The binder covers a largely helical face of a DUF5082 domain-containing protein from Agrilactobacillus, where hydrophobic patches lie among polar side chains. All structures and changes in binding described here are computed, and none has been measured in the lab.

Target sequence: MNKIQQKAVRYAQMINGLVQNLEDNQSDLNGDFEKLKKAVETDTVADIPSDDYWAIQEHFQRGTDSYKDQLNKLKKTPAPARVAGTQFNLVSAYQDFVDGCQAMVDSMQDNRTISKSAFAAAEKAQDEASEKISKYIQKLTQLM

Starting binder, a 79-residue minibinder: NDEEEIARLLSLIAFRAFAFLSPDGDVTQDDDGAFHLKPSVKERLRRRLGYLTDEQFETVIQESAGFNFRFRRAMSRRF

Co-folded model of the target and the binder:
């Protein structure tokens, strides 16, 4: 296998790992996210026991940190020349996703309240970034 | 060794094959965890990948379908 093929294989393997990391973390976090979202929408965040509130916040932060680690792997993996532009766009979209995740953690205040507007803005940022990530990963499979 | 190199090339082929899979239910997973492609999609890929042995083709199909399934799940969730 020549050097060009070896780079392509390693890059494809990294993208597979990125998607695996997304799916694993989202499956792990989904229950806590839905619980918190329902509480925000029904104005019942104050009814969440204190220990549960902090456990959810910590759980979200761990997932966000895992995504930050994956973003670093994405940035550090050499991309084949033909996908360099798509790699750049994917890095930007993944950074936006990480920023949206961190914003959602940050919406959880120390007094155990959550701003509806901050939570909604963070969710919207995650949604918009996820759409871009989807588009650019599909483009990678087409161009590689 | 030749077996390892072939496996790596098959993984790259599987990654490229994802481009031919629709997000609209071309892939299902059975109760045993195995992935299945819609027959028409599998036939199209068999023809496009005619140079692969049957064993190599099945490896590519399982890897590509698995990636497609995980990708769809990841993009359908928050956080």
């Amino acid at each position: 296998m020549n050097k060009i093929q070896q780079k392509a294989v390693r890059y494809a393997q990294m993208i597979n790992g990125l998607v695996q990391n997304l799916e694993d973390n989202q499956s792990d976090l989904n229950g806590d996210f839905e619980k918190l979202k329902k509480a925000v929408e029904t104005d019942t965040v104050a009814d969440i026991p204190s220990d549960d509130y902090w456990a959810i916040q910590e759980h979200f932060q761990r997932g966000t940190d895992s995504y930050k680690d994956q973003l670093n792997k994405l940035k550090k993996t050499p991309a084949p020349a033909r996908v360099a532009g798509t790699q750049f766009n994917l890095v930007s979209a993944y950074q936006d996703f990480v920023d949206g995740c961190q914003a959602m953690v940050d919406s959880m205040q120390d007094n155990r309240t959550i701003s509806k507007s901050a939570f909604a803005a963070a969710e919207k940022a995650q949604d918009e970034a996820s759409e871009k990530i989807s588009k650019y990963i599909q483009k990678l499979t087409q161009l590689m | 060794n030749d077996e390892e190199e072939i496996a790596r090339l098959l993984s790259l082929i599987a990654f490229r094959a994802f481009a031919f899979l629709s997000p609209d239910g071309d892939v299902t997973q059975d109760d045993d965890g195995a992935f299945h492609l819609k027959p028409s999609v599998k036939e199209r890929l068999r023809r496009r990948l005619g140079y692969l042995t049957d064993e190599q083709f099945e490896t590519v199909i399982q890897e590509s379908a698995g990636f497609n399934f995980r990708f769809r799940r990841a993009m359908s969730r928050r956080f």

The binder's first helix lies against both ends of the target chain, around Met1 and Met144. Its third helix runs along target Asn16 to Gln26, and its tail reaches target Leu29, Phe33 and Phe60. Each variant is built on and compared with the template, the best design so far.

With Lys42 to Arg, Glu43 to Arg and Arg48 to Leu, the binder is predicted to bind much as before. All three sit in its second helix and make no lasting target contact in either form, which may be why the added positive charge at 43 goes unnoticed. The template stays.

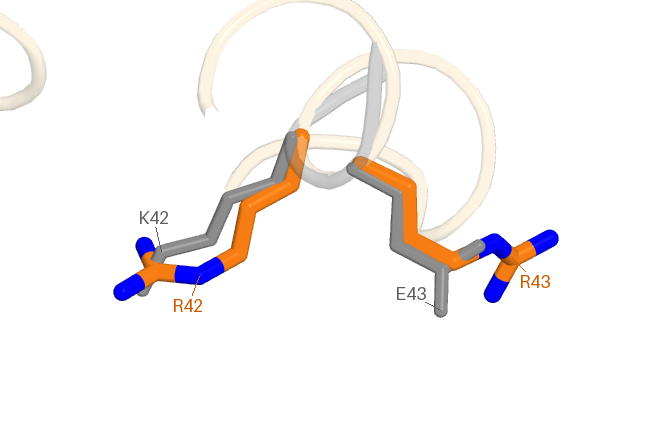
Lys42 to Arg and Glu43 to Arg, with old side chains gray and new ones orange; target residues, blue in these close-ups, are too distant to appear. In every panel, a dashed line is a polar contact in that particular model; some don't hold up in repeat predictions, and the text doesn't count them.

When Pro23 goes to Leu and Phe35 to Val, predicted affinity climbs. Loop residue 23, previously free of the target, now grazes target Gln138, while strand residue 35 stays out of contact. Replacing proline also frees the backbone, but so faint a contact explains little, and neither mutation can be credited alone. Both enter the template.

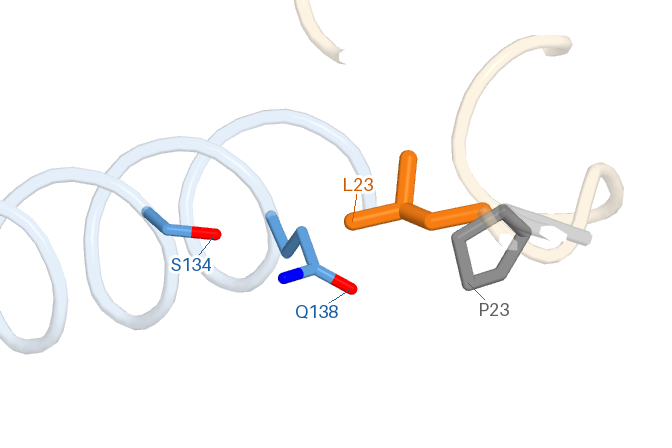
Pro23 to Leu, with target Ser134 and Gln138.

In the model, Leu9 to Tyr, Leu23 to Asn and Phe67 to Ser appear to compromise binding severely. Tyr9 keeps target Met1 and adds Gln5, but binder Arg8 loses target Val9, and Asn23 leaves target Gln138. In the third helix, Phe67 lay against target Asn16 and Val19, whereas serine only brushes Asn16. Losing that broad nonpolar ring is a plausible cause, and the variant is dropped.

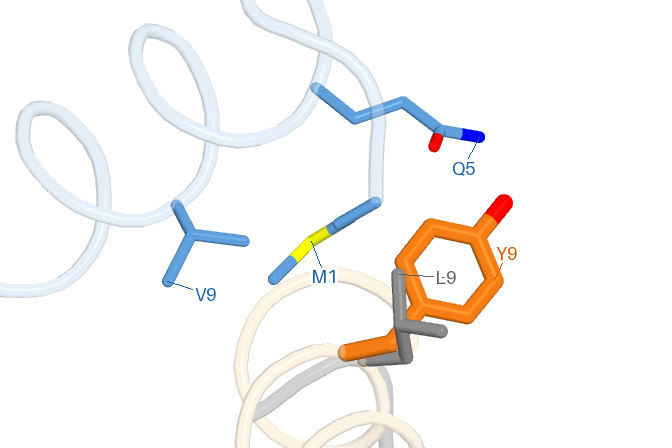
Leu9 to Tyr, with target Met1, Gln5 and Val9.

The binder is next changed by Arg73 to Asn and Ala74 to Arg, and a large predicted impairment follows, with no reliable placement on the target. In the template, Arg73 forms a salt bridge with target Glu23, and Ala74 nestles against target Leu22 and Glu23. Asparagine cannot supply the charge, and arginine may be too large for the alanine's space. Neither is kept.

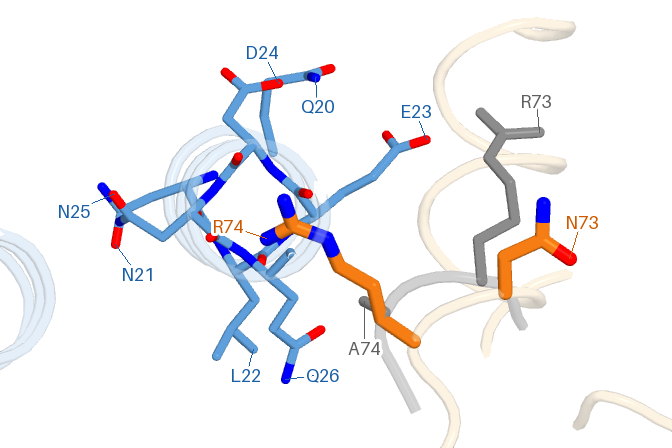
Ala74 to Arg and Arg73 to Asn, overlaid on the template's pose, with target Gln20 through Gln26.

Applied to the template, Arg8 to His, Ala19 to Gly and Arg70 to Ala strongly disfavor modelled binding. His8 keeps target Val9 but loses Met1. Ala19 rested on target Thr141 and Gln142, while glycine scarcely reaches Thr141 and may loosen the first helix. Ala70 retains target Glu23 but gives up the hydrogen bond to Gln20. The losses cannot be separated here, and the template stands.

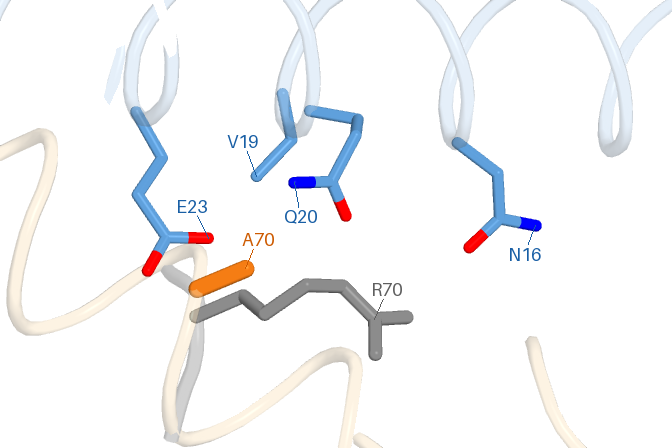
Arg70 to Ala, with target Asn16, Val19, Gln20 and Glu23.

Checked in silico, Arg16 to Met with Leu23 to Phe looks like a major downgrade. Phe23 sits more fully on target Gln138, and Met16 still touches target Met144 while removing a positive charge near target Arg82. However, methionine cannot make arginine's hydrogen bond to the Met144 backbone, which may matter more than that repulsion. The pair is set aside.

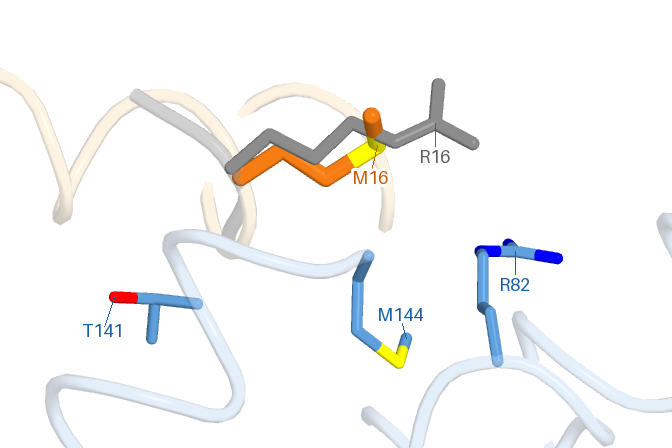
Arg16 to Met, with target Arg82, Thr141 and Met144.

Carrying Phe18 to Val and Arg70 to Glu, the binder is expected to bind far less readily, and its position becomes uncertain. Phe18 had leaned on target Thr141, and valine is shorter and less suited to a helix. Glu70 would put a negative charge beside target Glu23, a likely repulsion. Both are discarded.

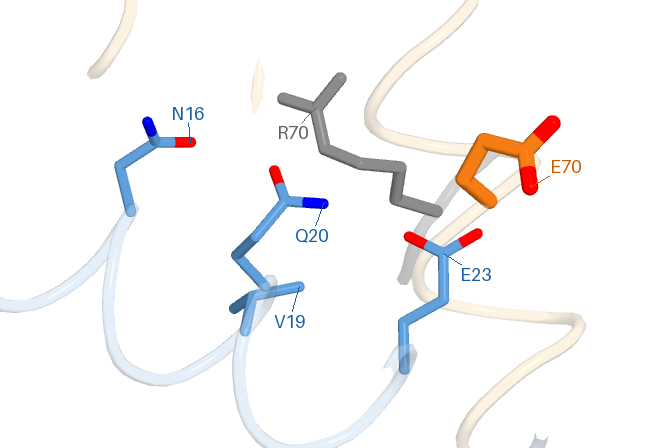
Arg70 to Glu, with target Asn16, Val19, Gln20 and Glu23.

Where Leu23 becomes Asn and Phe79 becomes Leu, computed affinity is preserved. At the binder's tail, leucine reaches the same hydrophobic cluster of target Leu29, Phe33, Phe60, Cys101 and Met104, keeping the backbone hydrogen bond to Gln126 but not to Tyr67. This pocket apparently does not require a ring. Asn23 again leaves target Gln138, suggesting that this touch is dispensable. The template is unchanged.

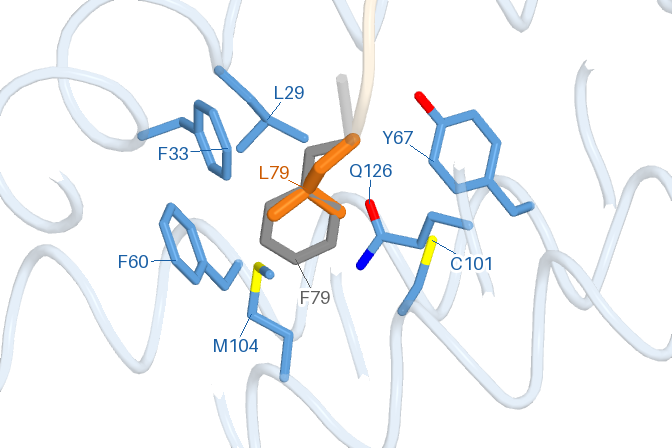
Phe79 to Leu, with target Leu29, Phe33, Phe60, Cys101 and Met104.

According to the prediction, Arg8 to Leu, Phe18 to Met and Phe71 to Leu boost binding. Leu8 covers target Met1 and Val9 as arginine did, now without a charge, and Met18 keeps target Thr141. Leu71 holds target Val19 and Ile137 but releases Ser134 and Gln138. Meanwhile, binder Phe67 gains target Ile15 and Ile137, and binder Met75 gains target Ser130. The smaller residue at 71 may let the third helix settle more snugly, though the credit belongs to the group. All three join the template.

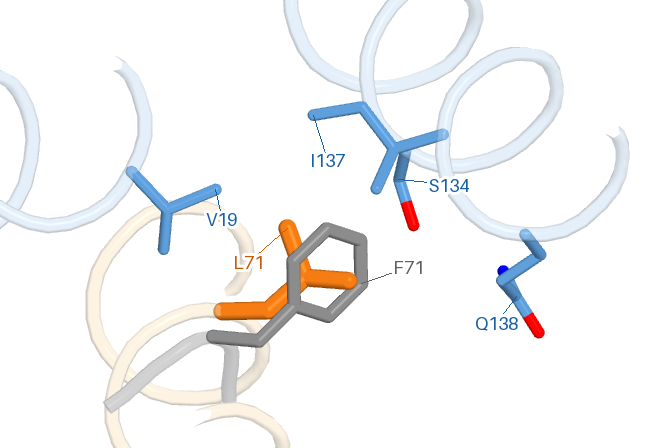
Phe71 to Leu, with target Val19, Ser134, Ile137 and Gln138.

Gln29 to Glu and Gly50 to Ser come next, with no net effect on predicted binding. These strand and loop positions have no stable contact with the target before or after, and the template stays.

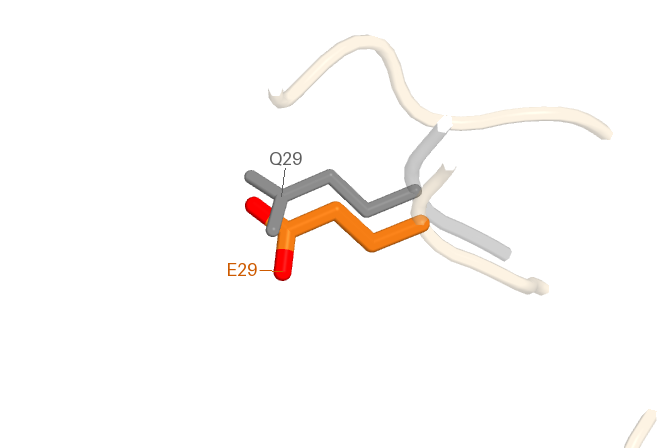
Gln29 to Glu, with no target residue near enough to draw.

Together, Leu8 to Gln, Leu9 to Ala and Ala74 to Gly disfavor binding in the model. Gln8 keeps target Met1 and Val9 but is more polar, and Ala9 hardly reaches Met1. Gly74 only skims target Leu22 and Glu23 and loses the backbone hydrogen bond to Gln26, although binder Met75 picks up Leu22. Thinner packing on both helices probably accounts for the decline. None is retained.

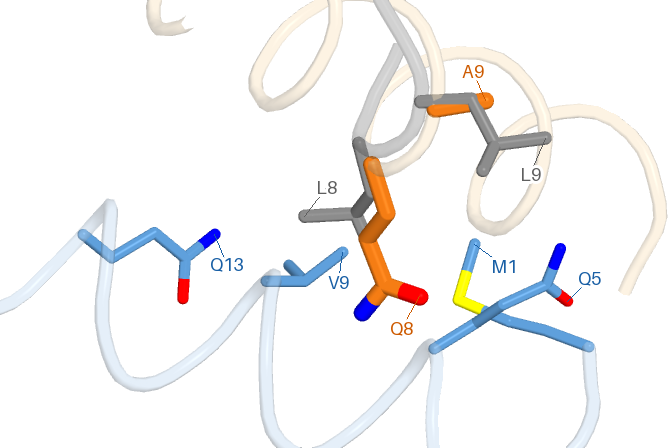
Leu8 to Gln and Leu9 to Ala, with target Met1, Gln5, Val9 and Gln13.

Modelled together, Asp2 to Glu, Ile61 to Val and Ala65 to Gly look like a wash. They belong to the two binding helices, but none engages the target in either form, so the template carries on.

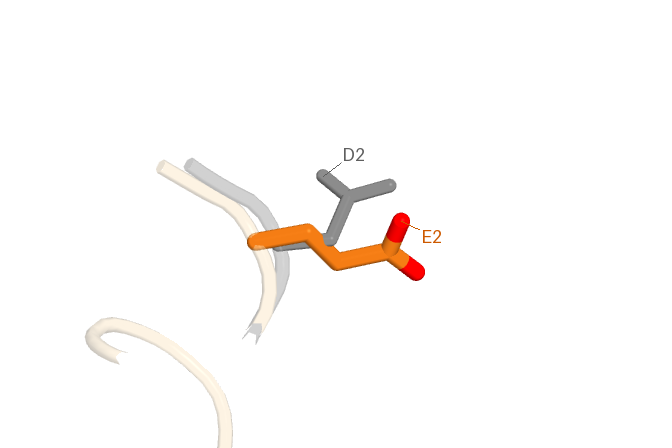
Asp2 to Glu, with no target residue close by.

With Leu12 to Thr, Phe15 to Tyr and Phe67 to Tyr, the binder is predicted to bind much less readily, and no dependable pose emerges. Leu12 had covered target Ala8 and Val9, and Phe15 had fitted among target Ala12, Ile15, Leu140, Thr141 and Met144. Phe67 adjoined it on target Ile15 and Ile137. Each mutation brings a hydroxyl into mostly nonpolar surroundings, where burial without a hydrogen-bond partner is likely to be costly. The variant is dropped.

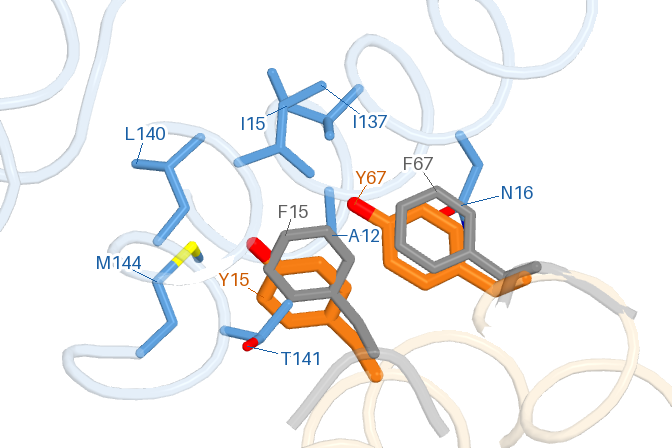
Phe15 to Tyr and Phe67 to Tyr, with target Ala12, Ile15, Ile137, Leu140 and Met144.

When Asp31 and Ser64 each go to Ala, expected affinity holds. Neither the loop position nor the third-helix position has a steady target contact. Binder Ala74 loses target Leu22 at no evident cost, and the template remains.

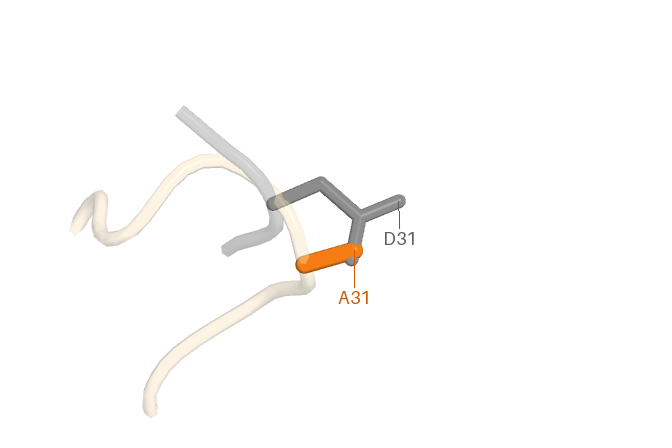
Asp31 to Ala, with no target residue in range.

In the calculation, Arg16 to Phe, Leu71 to Ala and Arg77 to Glu appear to compromise binding badly, leaving the pose unresolved. Phenylalanine cannot reproduce the hydrogen bond to target Met144, and alanine is probably too short to cover target Val19 and Ile137. Glu77 reverses the charge of a tail residue that rested on target Gln26. Any of these could contribute, and none is kept.

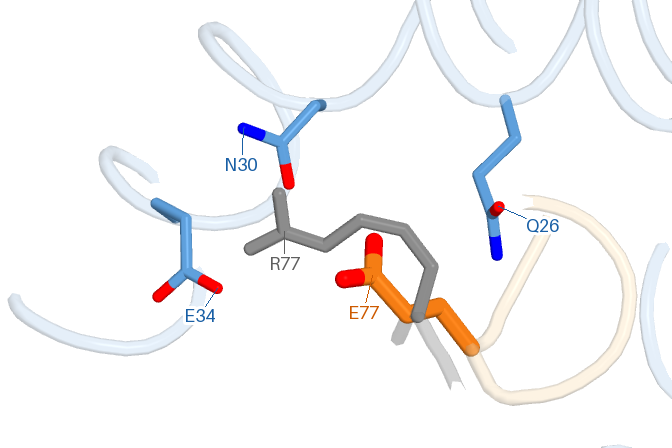
Arg77 to Glu, with target Gln26, Asn30 and Glu34.

Changing Phe15 to Ser and Met75 to Ser brings a steep predicted impairment. Ser15 just brushes target Ala12 and Thr141, abandoning Ile15, Leu140 and Met144. Ser75 only grazes target Ser130 and Ser134, where methionine lay firmly. Small polar side chains seem to leave these sites underfilled, and the template stands.

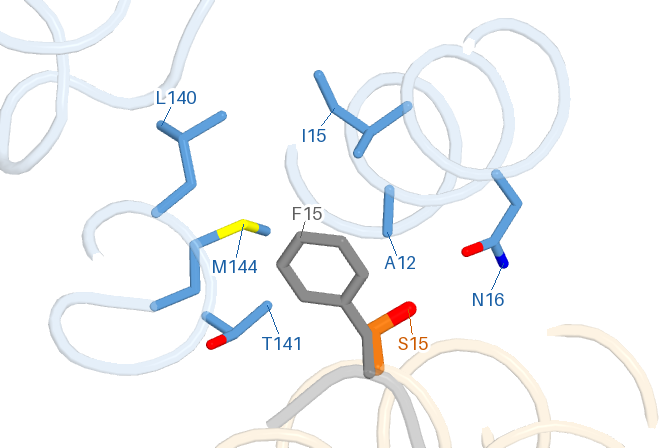
Phe15 to Ser, with target Ala12, Ile15, Leu140, Thr141 and Met144.

Applied to the template, Leu21 to Ile and Arg70 to Ala are computed to be roughly neutral. Loop residue 21 stays clear of the target, and Ala70 touches target Glu23 but loses Gln20. That hydrogen bond thus seems expendable here, which points to His8 or Gly19 in the earlier variant containing Ala70, although the template has since changed. Neither mutation is adopted.

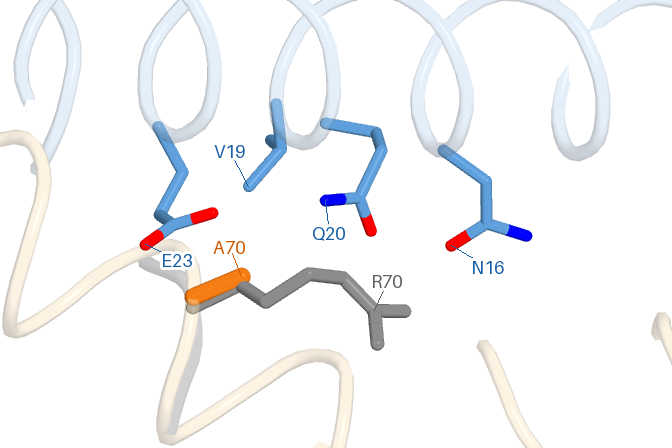
Arg70 to Ala, with target Asn16, Val19, Gln20 and Glu23.

Tested in silico, Leu12 to Met, Arg16 to Leu and Phe67 to His look like a severe downgrade, with no trustworthy pose. Methionine changes the shape offered to target Ala8 and Val9, and leucine cannot hydrogen-bond to target Met144 through its side chain. Histidine offers a smaller, polar ring to target Ile15, Val19 and Ile137. The result fits earlier losses involving these binder positions without singling one out, and the variant is discarded.

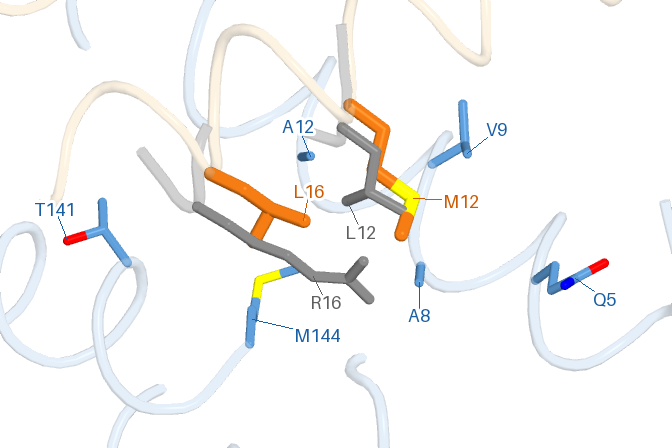
Leu12 to Met and Arg16 to Leu, with target Ala8, Val9, Thr141 and Met144.

Given Arg70 to Met and Leu71 to Val, the binder is predicted to bind less readily. Met70 lies along target Val19, Gln20 and Glu23 without the hydrogen bond, and binder Arg73 adds packing against target Glu23. Val71 keeps target Val19 but loses Ile137, while binder Phe67 loses target Ile15. Since position 70 tolerated alanine, the shorter valine is the likelier cause. The template is retained.

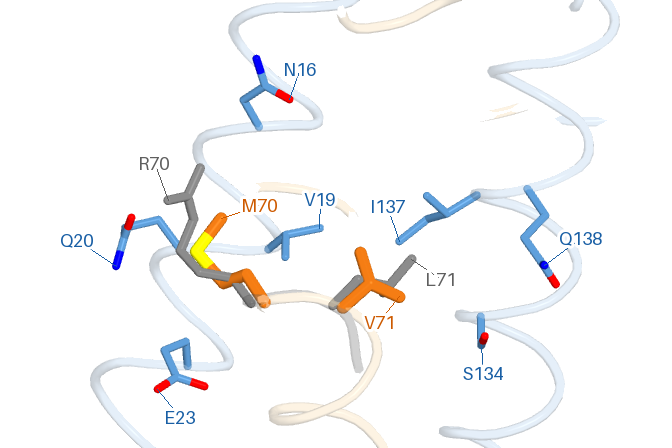
Arg70 to Met and Leu71 to Val, with target Val19, Gln20, Glu23 and Ile137.

The best design overall carries Arg8 to Leu, Phe18 to Met, Pro23 to Leu, Phe35 to Val and Phe71 to Leu. It is predicted to bind better than the starting design, with a confidently modelled interface.

Final binder: NDEEEIALLLSLIAFRAMAFLSLDGDVTQDDDGAVHLKPSVKERLRRRLGYLTDEQFETVIQESAGFNFRLRRAMSRRF

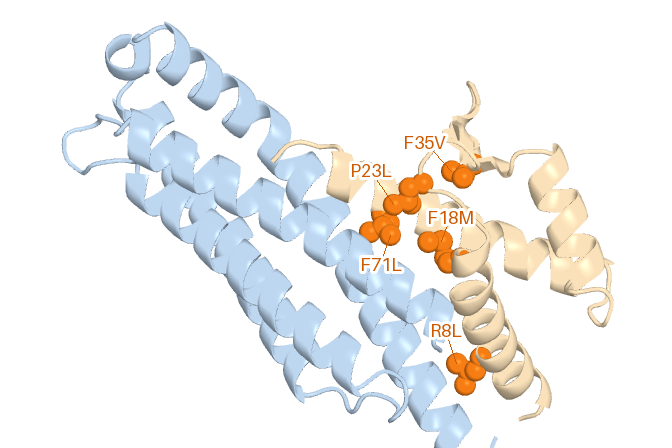
The final complex, with the target pale blue, the binder pale orange and side chains that differ from the start as orange spheres.

For this target, the predictions favor a well-filled hydrophobic center: binder Phe15 and Phe67 over the patch around target Ile15, with leucine at 71 spanning target Val19 and Ile137. Around it, they favor binder leucines at 8, 9 and 12 against the target's N-terminal region, methionines at 18 and 75, and alanines at 19 and 74. Either phenylalanine or leucine at 79 suits the pocket by target Phe33. Among polar contacts, they support keeping binder Arg16 on the target Met144 backbone and binder Arg73 beside target Glu23, while Arg70 seems more replaceable.

Because mutations came in groups, these preferences are inferences. The predictions argue against polar or undersized side chains in the center, glycine or great bulk where the alanines fit, and an acid facing target Glu23. Changes confined to positions away from the interface leave predicted binding about the same.